Design review of a nanobody against a bacterial bifunctional nuclease family protein

A lone tryptophan was the most distinctive residue of the site on this target, a bacterial bifunctional nuclease family protein. It lay among valines and leucines on a set of strands, bordered by loops and the acidic end of the chain.

Target sequence: MSKLVEAEVAKVVISQVTEGQLVWLREKGKGEKGRRFVIVIGIFEALAMRRAMMGEAPPRPQTHELIYRILDGLNAQVERVTVSDLRDNTFYAVLTLRVGDKTVEIDARPSDALTIAVHYRVPVFVSEKVFREAAE

Starting nanobody: EVQLAESGGGLVEPGGSLRLSCAASGRTSGIVAWGWGRQAPGKQRELVATIIGKYYRRYVDSVKGRFTISRDNAKNTVYLQMNSLKPEDTAVYYCNAEILDEYDTLSISWGQGTQVTVSS

Predicted starting complex, target first:
């Protein structure tokens, strides 16, 4: 059984040189001894994540801001995001919502799920399997 | 700051294989990504392969399935295994590393290059 480890987005680095943008995740509350790993994401997702980290809103809602407006309009509460698996060099995530009395789990790319978690300031978890396999 | 040294180039017949190596020295702790580029005569340098972390690997379409990037963290070394080589793979191959400095600024460092020639 894979345990969940609380984590946080440590850093988002935007590259103008290579195709991929870098996002580091780290164990929460472990200082230097905490495990960390990198996920490579697209430029639009990285920019949305940076806006979420900085509390910025663009003049017109872009895709991720539209997602927030849809969630808010439906009274869906974001409870947590879990980076749940690493299979065939692909990371998987689950966005957990509460809608009324129901819990809804949505498959998502980690880039989008993490951006939503950062925007709403909700907990991020990473499965022990993912940390064990991806941490350097 | 970071110095990169390539080796393993040479002359090979079509269909043959070569393995390139690139060793990093200097302030290597800031390296967050490794790659290979190549420059054929009269053409611009193109990125060929990139490796980031344990699991991210990306290749230009023309080499997918034939080239494999890998690394040995203990030796600060990246490799490019080149199989099923074609005449169009002829180029000077350059190792690169992306370095993140203390101000979170990315820069790229390139080696001096090694010649790969694929010819009958």
């Amino acid at each position: 059984m894979s345990k969940l480890v609380e984590a946080e987005v440590a850093k988002v680095v935007i590259s103008q040189v290579t195709e991929g943008q870098l996002v580091w995740l780290r164990e929460k509350g472990k200082g230097e001894k905490g495990r960390r790993f990198v996920i490579v994401i697209g430029i639009f997702e990285a920019l949305a994540m940076r806006r979420a980290m900085m509390g910025e809103a663009p003049p017109r809602p872009q895709t991720h801001e539209l997602i927030y407006r849809i969630l808010d309009g439906l009274n869906a509460q974001v409870e947590r995001v879990t980076v749940s698996d690493l299979r065939d060099n692909t990371f998987y995530a689950v966005l957990t919502l509460r809608v009324g009395d129901k819990t809804v789990e949505i498959d998502a790319r980690p880039s989008d799920a993490l951006t939503i978690a950062v925007h709403y300031r909700v907990p991020v978890f990473v499965s022990e399997k993912v940390f064990r396999e991806a941490a350097e | 700051e970071v110095q990169l040294a390539e080796s393993g180039g040479g002359l090979v017949e079509p269909g043959g294989s070569l393995r390139l190596s690139c060793a990093a020295s200097g302030r290597t702790s800031g390296i967050v990504a490794w790659g290979w580029g190549r420059q054929a005569p009269g053409k611009q340098r193109e990125l060929v392969a990139t490796i980031i972390g344990k699991y991210y690997r990306r290749y230009v379409d023309s080499v997918k399935g034939r080239f494999t990037i890998s690394r040995d963290n203990a030796k600060n070394t990246v490799y490019l295994q080149m199989n099923s080589l074609k005449p169009e793979d002829t180029a000077v191959y350059y190792c690169n590393a992306e370095i993140l400095d203390e101000y979170d600024t990315l820069s790229i460092s390139w080696g001096q290059g090694t010649q790969v020639t694929v010819s009958s």

All structures and binding effects here, however plausible, were computed rather than measured. Residues are numbered sequentially along each chain, not by an antibody scheme.

In the starting model, the binder's CDR1 rested on target Leu22 and Trp24. CDR2 reached target Leu22, Val40, Leu86, Asn89 and the chain end, Glu133 to Glu136. CDR3 ran along the target from Lys11 to Thr18, with binder Asp104 forming a salt bridge to Lys11.

Mutant 1 changed glycine 53 to leucine in CDR2, where the glycine had only grazed target Val38 and Glu136. Predicted target engagement fell sharply relative to the starting design. The complex could not be modelled with confidence, so no new contacts could be read. A branched side chain may have crowded a tight spot, or the loop may have needed glycine's backbone freedom.

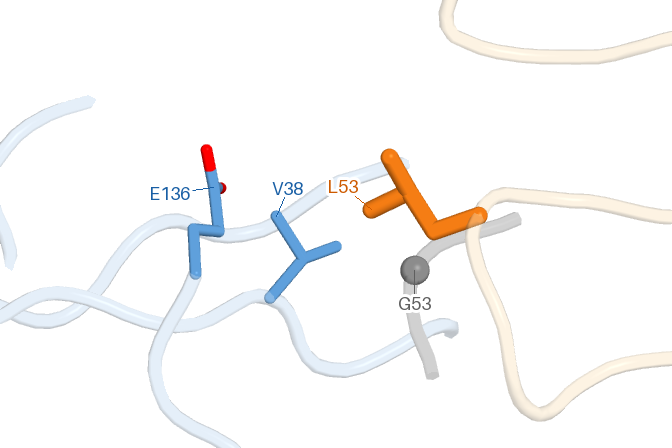
Glycine 53 to leucine near target Val38 and Glu136, with the old residue in gray, the new one in orange and the target's residues in blue. Dashes in these pictures mark polar contacts in a single prediction; a bond that most other predictions lack is treated as absent in the text.

Mutant 2 changed tyrosine 55 to threonine in CDR2. The tyrosine had lain against target Leu86, Asn89, Glu133 and Ala134 and hydrogen-bonded to the Glu133 backbone. Computed binding strength was higher than for the starting design, and the mutation was carried forward. Thr55 kept Leu86 and Asn89 and traded the helix contacts for target Phe91. A short, branched side chain probably fitted this largely hydrophobic corner better than the long ring.

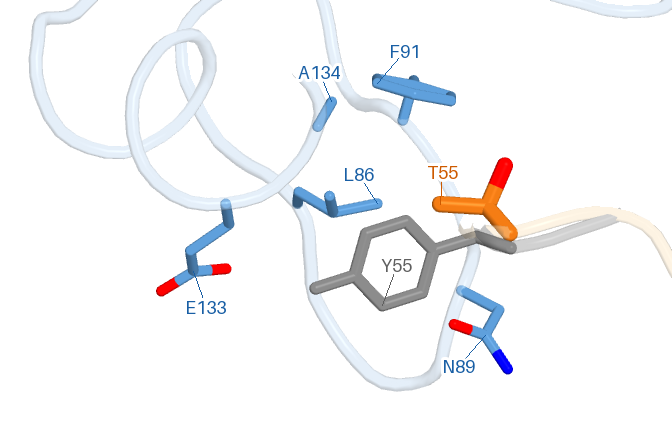
Tyrosine 55 to threonine among target Leu86, Asn89, Phe91, Glu133 and Ala134.

Mutant 3 changed leucine 100 to glutamine in CDR3, where the leucine had touched target Val13 and Trp24. Binding after this mutation was predicted to be much weaker than for the best design so far. Gln100 kept Val13 but left Trp24 and hydrogen-bonded to target Lys11, while binder Asp104 lost its packing against that lysine. The polar amide was apparently a poor exchange for nonpolar contact with the tryptophan.

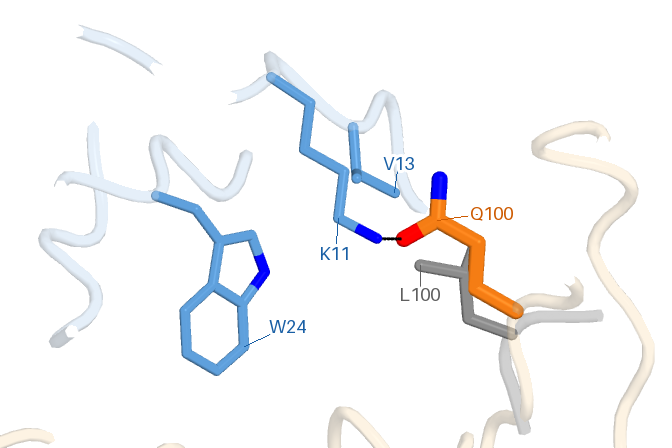
Leucine 100 to glutamine beside target Lys11, Val13 and Trp24.

Mutant 4 changed tyrosine 56 to lysine in CDR2, replacing a ring that had rested on target Val40. The modelled effect was a large loss of engagement relative to the best design so far. No reliable bound arrangement emerged, but a flexible, charged side chain would plausibly cover a valine less well than a flat ring.

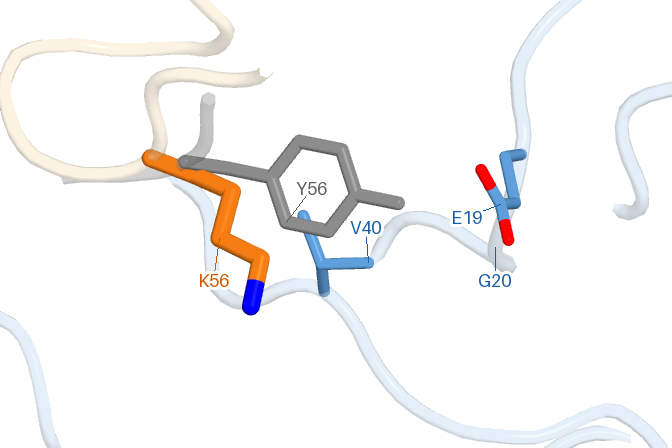
Tyrosine 56 to lysine near target Glu19, Gly20 and Val40.

Mutant 5 changed isoleucine 52 to alanine in CDR2. The isoleucine had nestled against target Leu22, Val38 and Val40. Predicted binding strength was far lower than for the best design so far. Ala52 only brushed Leu22 and Val38. New hydrogen bonds from binder Gly53 to target Glu136 and binder Tyr56 to the target's Glu19 backbone did not compensate, suggesting that this patch needed hydrophobic bulk.

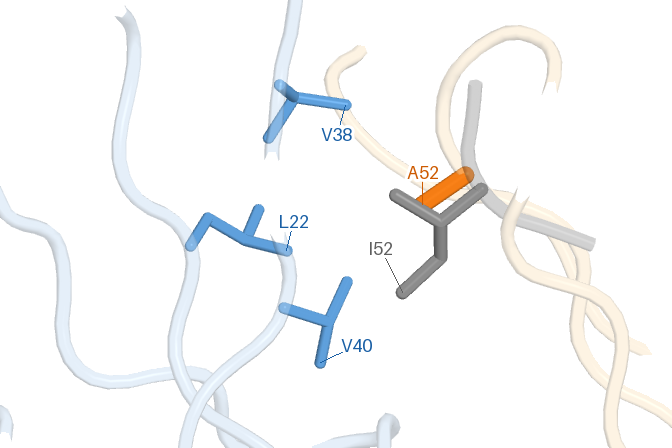
Isoleucine 52 to alanine facing target Leu22, Val38 and Val40.

Mutant 6 changed leucine 100 to valine, at the CDR3 position that had spanned target Val13 and Trp24. Expected binding was reduced compared with the best design so far. Val100 reached only Val13, and binder Asp104 again lost its packing on target Lys11. Valine cost less than glutamine had, which suggested that both nonpolar character and reach mattered.

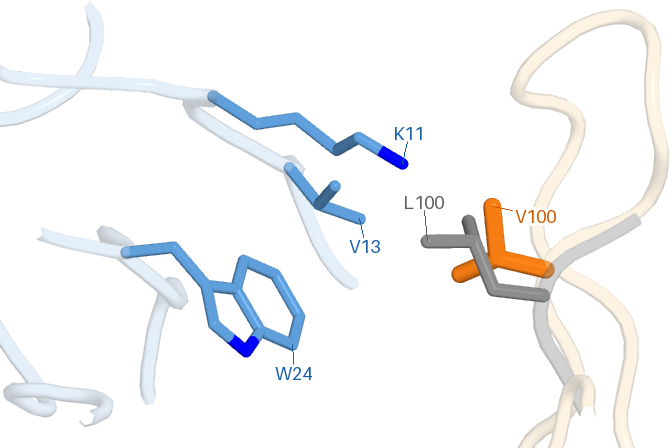
Leucine 100 to valine beside target Lys11, Val13 and Trp24.

Mutant 7 changed glycine 53 to aspartate, where CDR2 had passed lightly over target Val38 and Glu136. Computed engagement dropped relative to the best design so far. Asp53 touched Val38 and hydrogen-bonded to its backbone, and binder Lys54 and Asn73 gained hydrogen bonds to the target's chain end. However, the new carboxylate sat close to Glu136, and repulsion, perhaps with lost loop flexibility, may have outweighed those gains.

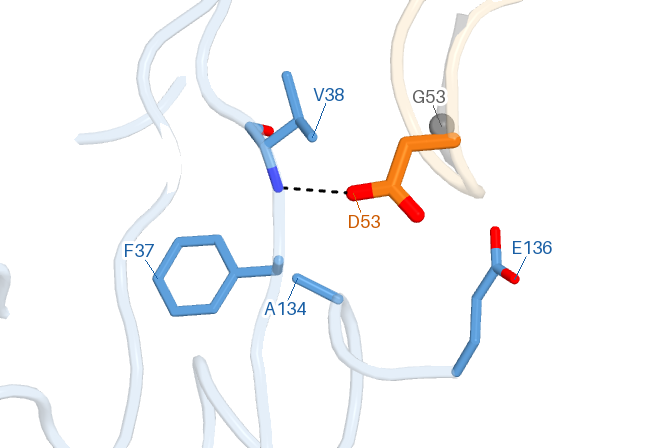
Glycine 53 to aspartate near target Phe37, Val38, Ala134 and Glu136.

Mutant 8 changed alanine 33 to glycine in CDR1, at a position with no lasting target contact. Predicted binding strength exceeded that of the best design so far, and Gly33 was kept alongside Thr55. The glycine made no steady contact either, and binder Glu98 lost touch with target Val17. The contacts did not explain the gain, though a subtle shift in the loop was possible.

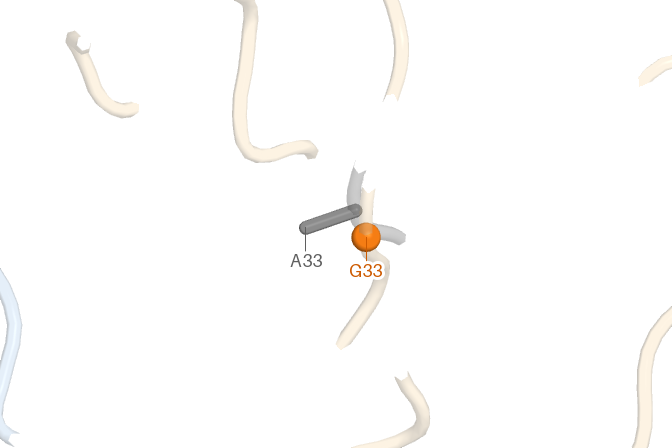
Alanine 33 to glycine, with no target residue close enough to be drawn.

Mutant 9 combined arginine 57 to tyrosine in CDR2 with leucine 106 to alanine and isoleucine 108 to glutamate in CDR3. Arg57 had made no steady contact, Leu106 had touched target Ser15 and Thr18, and Ile108 had touched target Val17 and Thr18. Modelled binding was about unchanged, and the best design so far stood. Tyr57 skimmed target Asn89, Ala106 made only faint contacts, and Glu108 kept Val17. Either each mutation mattered little or their effects cancelled.

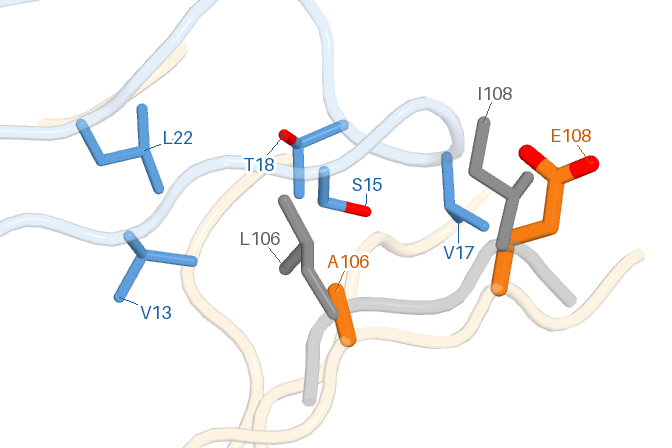
Leucine 106 to alanine and isoleucine 108 to glutamate along target Val13, Ser15, Val17, Thr18 and Leu22.

Mutant 10 combined valine 32 to proline, tyrosine 56 to valine and serine 107 to arginine, one in each CDR. On the target, Val32 had touched Leu22 and Trp24, Tyr56 had covered Val40, and Ser107 had grazed Val17. Predicted engagement was greatly reduced relative to the best design so far. Pro32 and Val56 kept the same partners, Arg107 found no steady one, and the salt bridge from binder framework Arg71 to target Glu136 disappeared. A stiffened CDR1 or the missing ring could have been responsible, but no mutation was isolated.

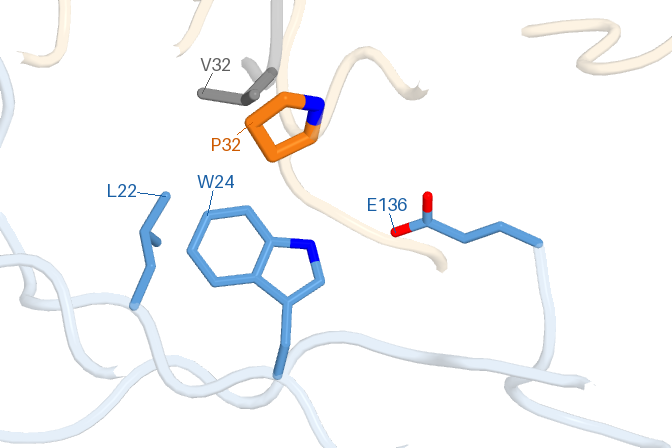
Valine 32 to proline near target Leu22, Trp24 and Glu136.

Mutant 11 changed glycine 53 to phenylalanine, at the edge of target Val38 and Glu136. Computed binding strength was lower than for the best design so far. The ring pressed against target Trp24, Val38 and Glu136, but binder Val32 lost target Leu22 and Trp24, and binder Ile52 also lost Leu22. The added bulk seemed to make its contacts by displacing its neighbours.

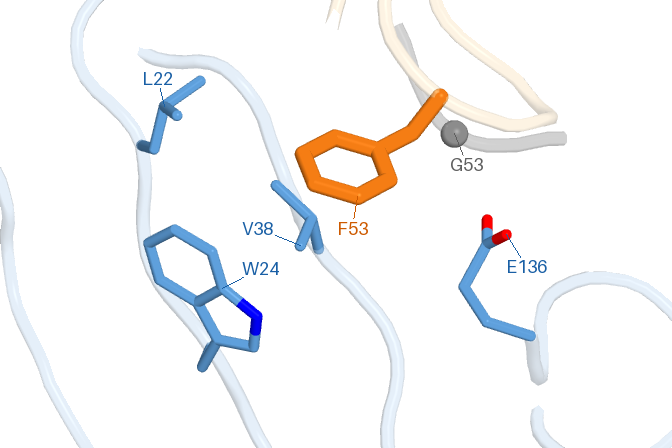
Glycine 53 to phenylalanine among target Leu22, Trp24, Val38 and Glu136.

Mutant 12 changed arginine 57 to tyrosine alone, at a CDR2 position without a steady target partner. Predicted binding stayed about level with the best design so far, and the mutation was not kept. Tyr57 leaned on target Asn89, while binder Lys54 exchanged packing on target Ala135 for a hydrogen bond to the Glu133 backbone. This peripheral contact appeared to add little.

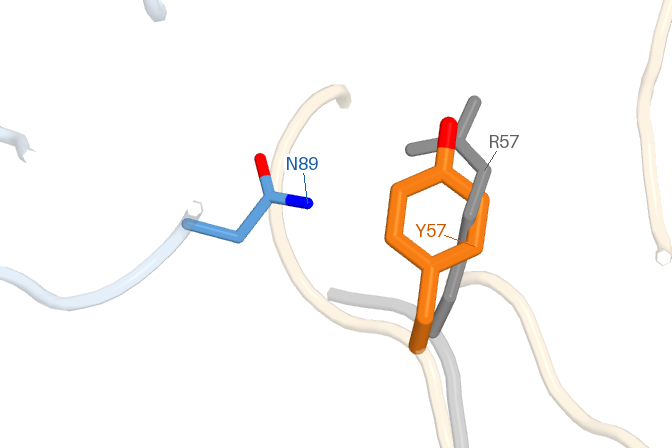
Arginine 57 to tyrosine beside target Asn89.

Mutant 13 combined glutamate 98 to valine, serine 107 to threonine and isoleucine 108 to glutamate, all in CDR3. Glu98 had touched target Thr18, Ser107 had brushed target Val17, and Ile108 had lain against both. Modelled engagement improved on the best design so far, and all three were carried forward. Val98 and Thr107 kept their predecessors' contacts, while Glu108 held only Val17. Binder Ile52 gained target Thr18, and binder Leu106 gained target Leu22. Moving the charge from position 98 to 108 may have let the loop settle more closely, but the credit belonged to the set.

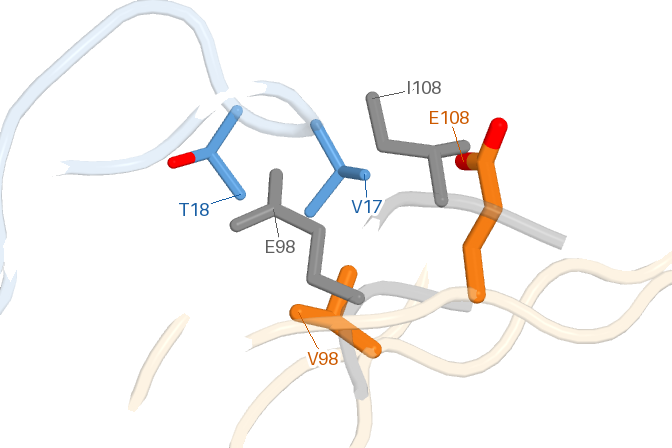
Isoleucine 108 to glutamate and glutamate 98 to valine beside target Val17 and Thr18.

Mutant 14 changed valine 32 to tyrosine in CDR1, where the valine had rested on target Trp24. Expected binding strength was far below that of the best design so far. Tyr32 still met Trp24 and added a hydrogen bond to target Arg36, but binder Leu100 lost target Val13. The larger ring probably disturbed the packing shared with CDR3 around the tryptophan.

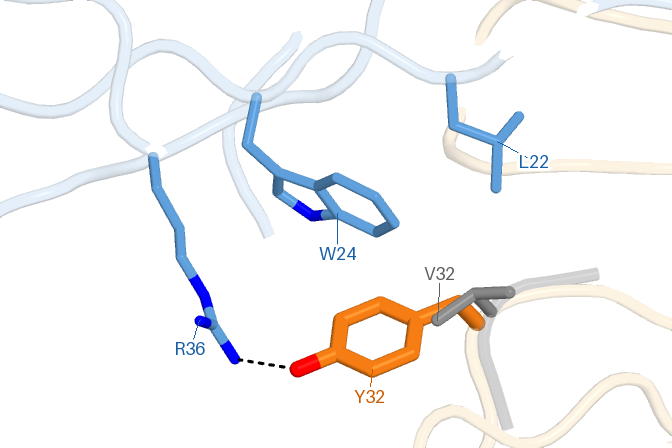
Valine 32 to tyrosine near target Leu22, Trp24 and Arg36.

Mutant 15 changed tyrosine 56 to methionine, at the CDR2 position over target Val40. Binding was predicted to weaken relative to the best design so far. Met56 reached target Val40 and Phe91, but binder Ile52 and Thr55 lost target Thr18 and Asn89 respectively, and binder Lys54 lost its hydrogen bond to target Ala135. Together with the lysine and valine mutants, this suggested that the ring helped to position CDR2.

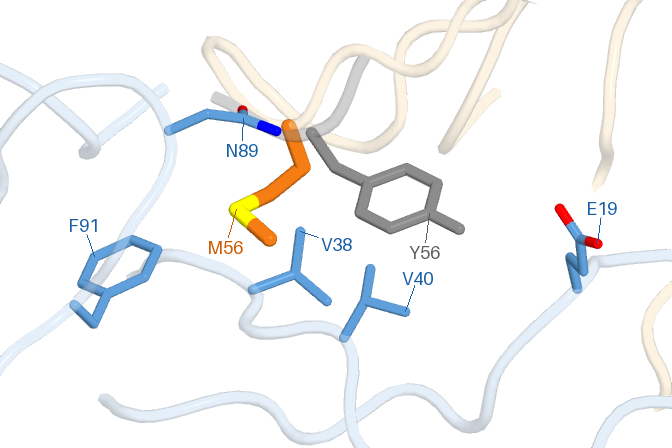
Tyrosine 56 to methionine among target Glu19, Val38, Val40, Asn89 and Phe91.

Mutant 16 combined glycine 53 to arginine and arginine 57 to glycine in CDR2 with leucine 106 to histidine in CDR3. On the target, Gly53 had grazed Val38 and Glu136, Arg57 had skimmed Asn89, and Leu106 had covered Val13, Ser15 and Leu22. Computed engagement fell far below that of the best design so far, and the binder could not be placed reliably. Earlier results made Arg53 a suspect, although the other mutations could have contributed.

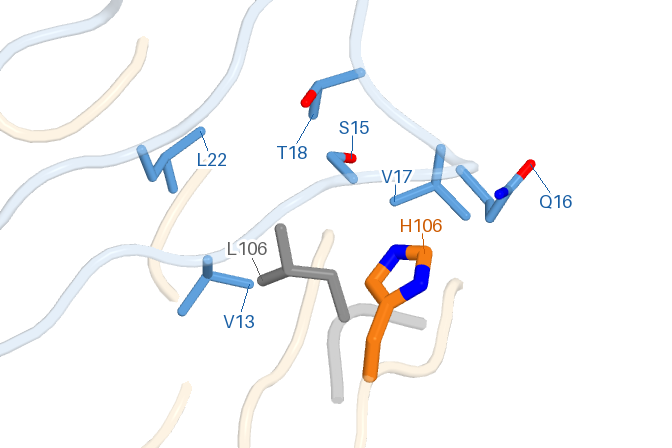
Leucine 106 to histidine, laid onto the earlier design's pose, near target Val13, Ser15, Gln16, Val17, Thr18 and Leu22.

The best design overall was mutant 13, which carried alanine 33 to glycine, tyrosine 55 to threonine, glutamate 98 to valine, serine 107 to threonine and isoleucine 108 to glutamate. It was predicted to bind far better than the starting design, with a confidently modelled interface.

Final nanobody: EVQLAESGGGLVEPGGSLRLSCAASGRTSGIVGWGWGRQAPGKQRELVATIIGKTYRRYVDSVKGRFTISRDNAKNTVYLQMNSLKPEDTAVYYCNAVILDEYDTLTESWGQGTQVTVSS

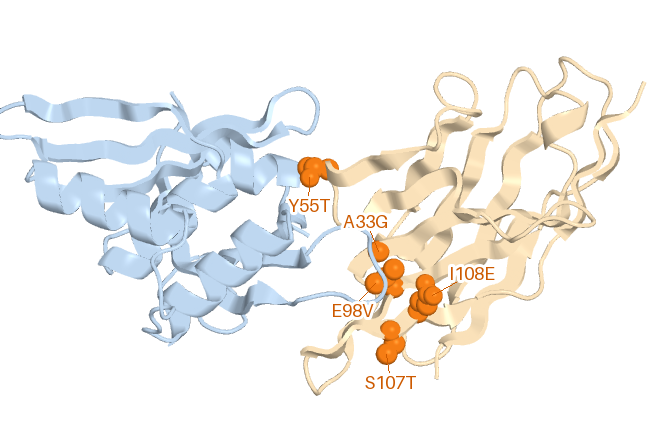
The whole final complex, with the target in pale blue, the binder in pale orange and the side chains that differ from the start as orange spheres.

The predictions favored a binder that covered the target's hydrophobic strands with medium-sized aliphatic side chains: Val32 on Trp24, Ile52 on Leu22 and Val40, and Leu100 across Val13 and Trp24. In CDR2 they preferred glycine at 53, a compact threonine at 55 beside target Leu86 and Phe91, and the tyrosine ring at 56 over target Val40. They also favored binder Gly33, for unclear reasons, and Val98, Thr107 and Glu108 as a group beside target Val17 and Thr18. Binder Lys54 at the target's chain end and Asp104 at target Lys11 supplied polar contacts but were never varied, and binder Leu106 was never changed alone.

The predictions argued against any tested side chain at binder position 53, a much smaller one at 52, a shorter or polar one at 100, a bulky ring at 32 and loss of the ring at 56. Extra hydrogen bonds repeatedly failed to make up for disturbed hydrophobic packing.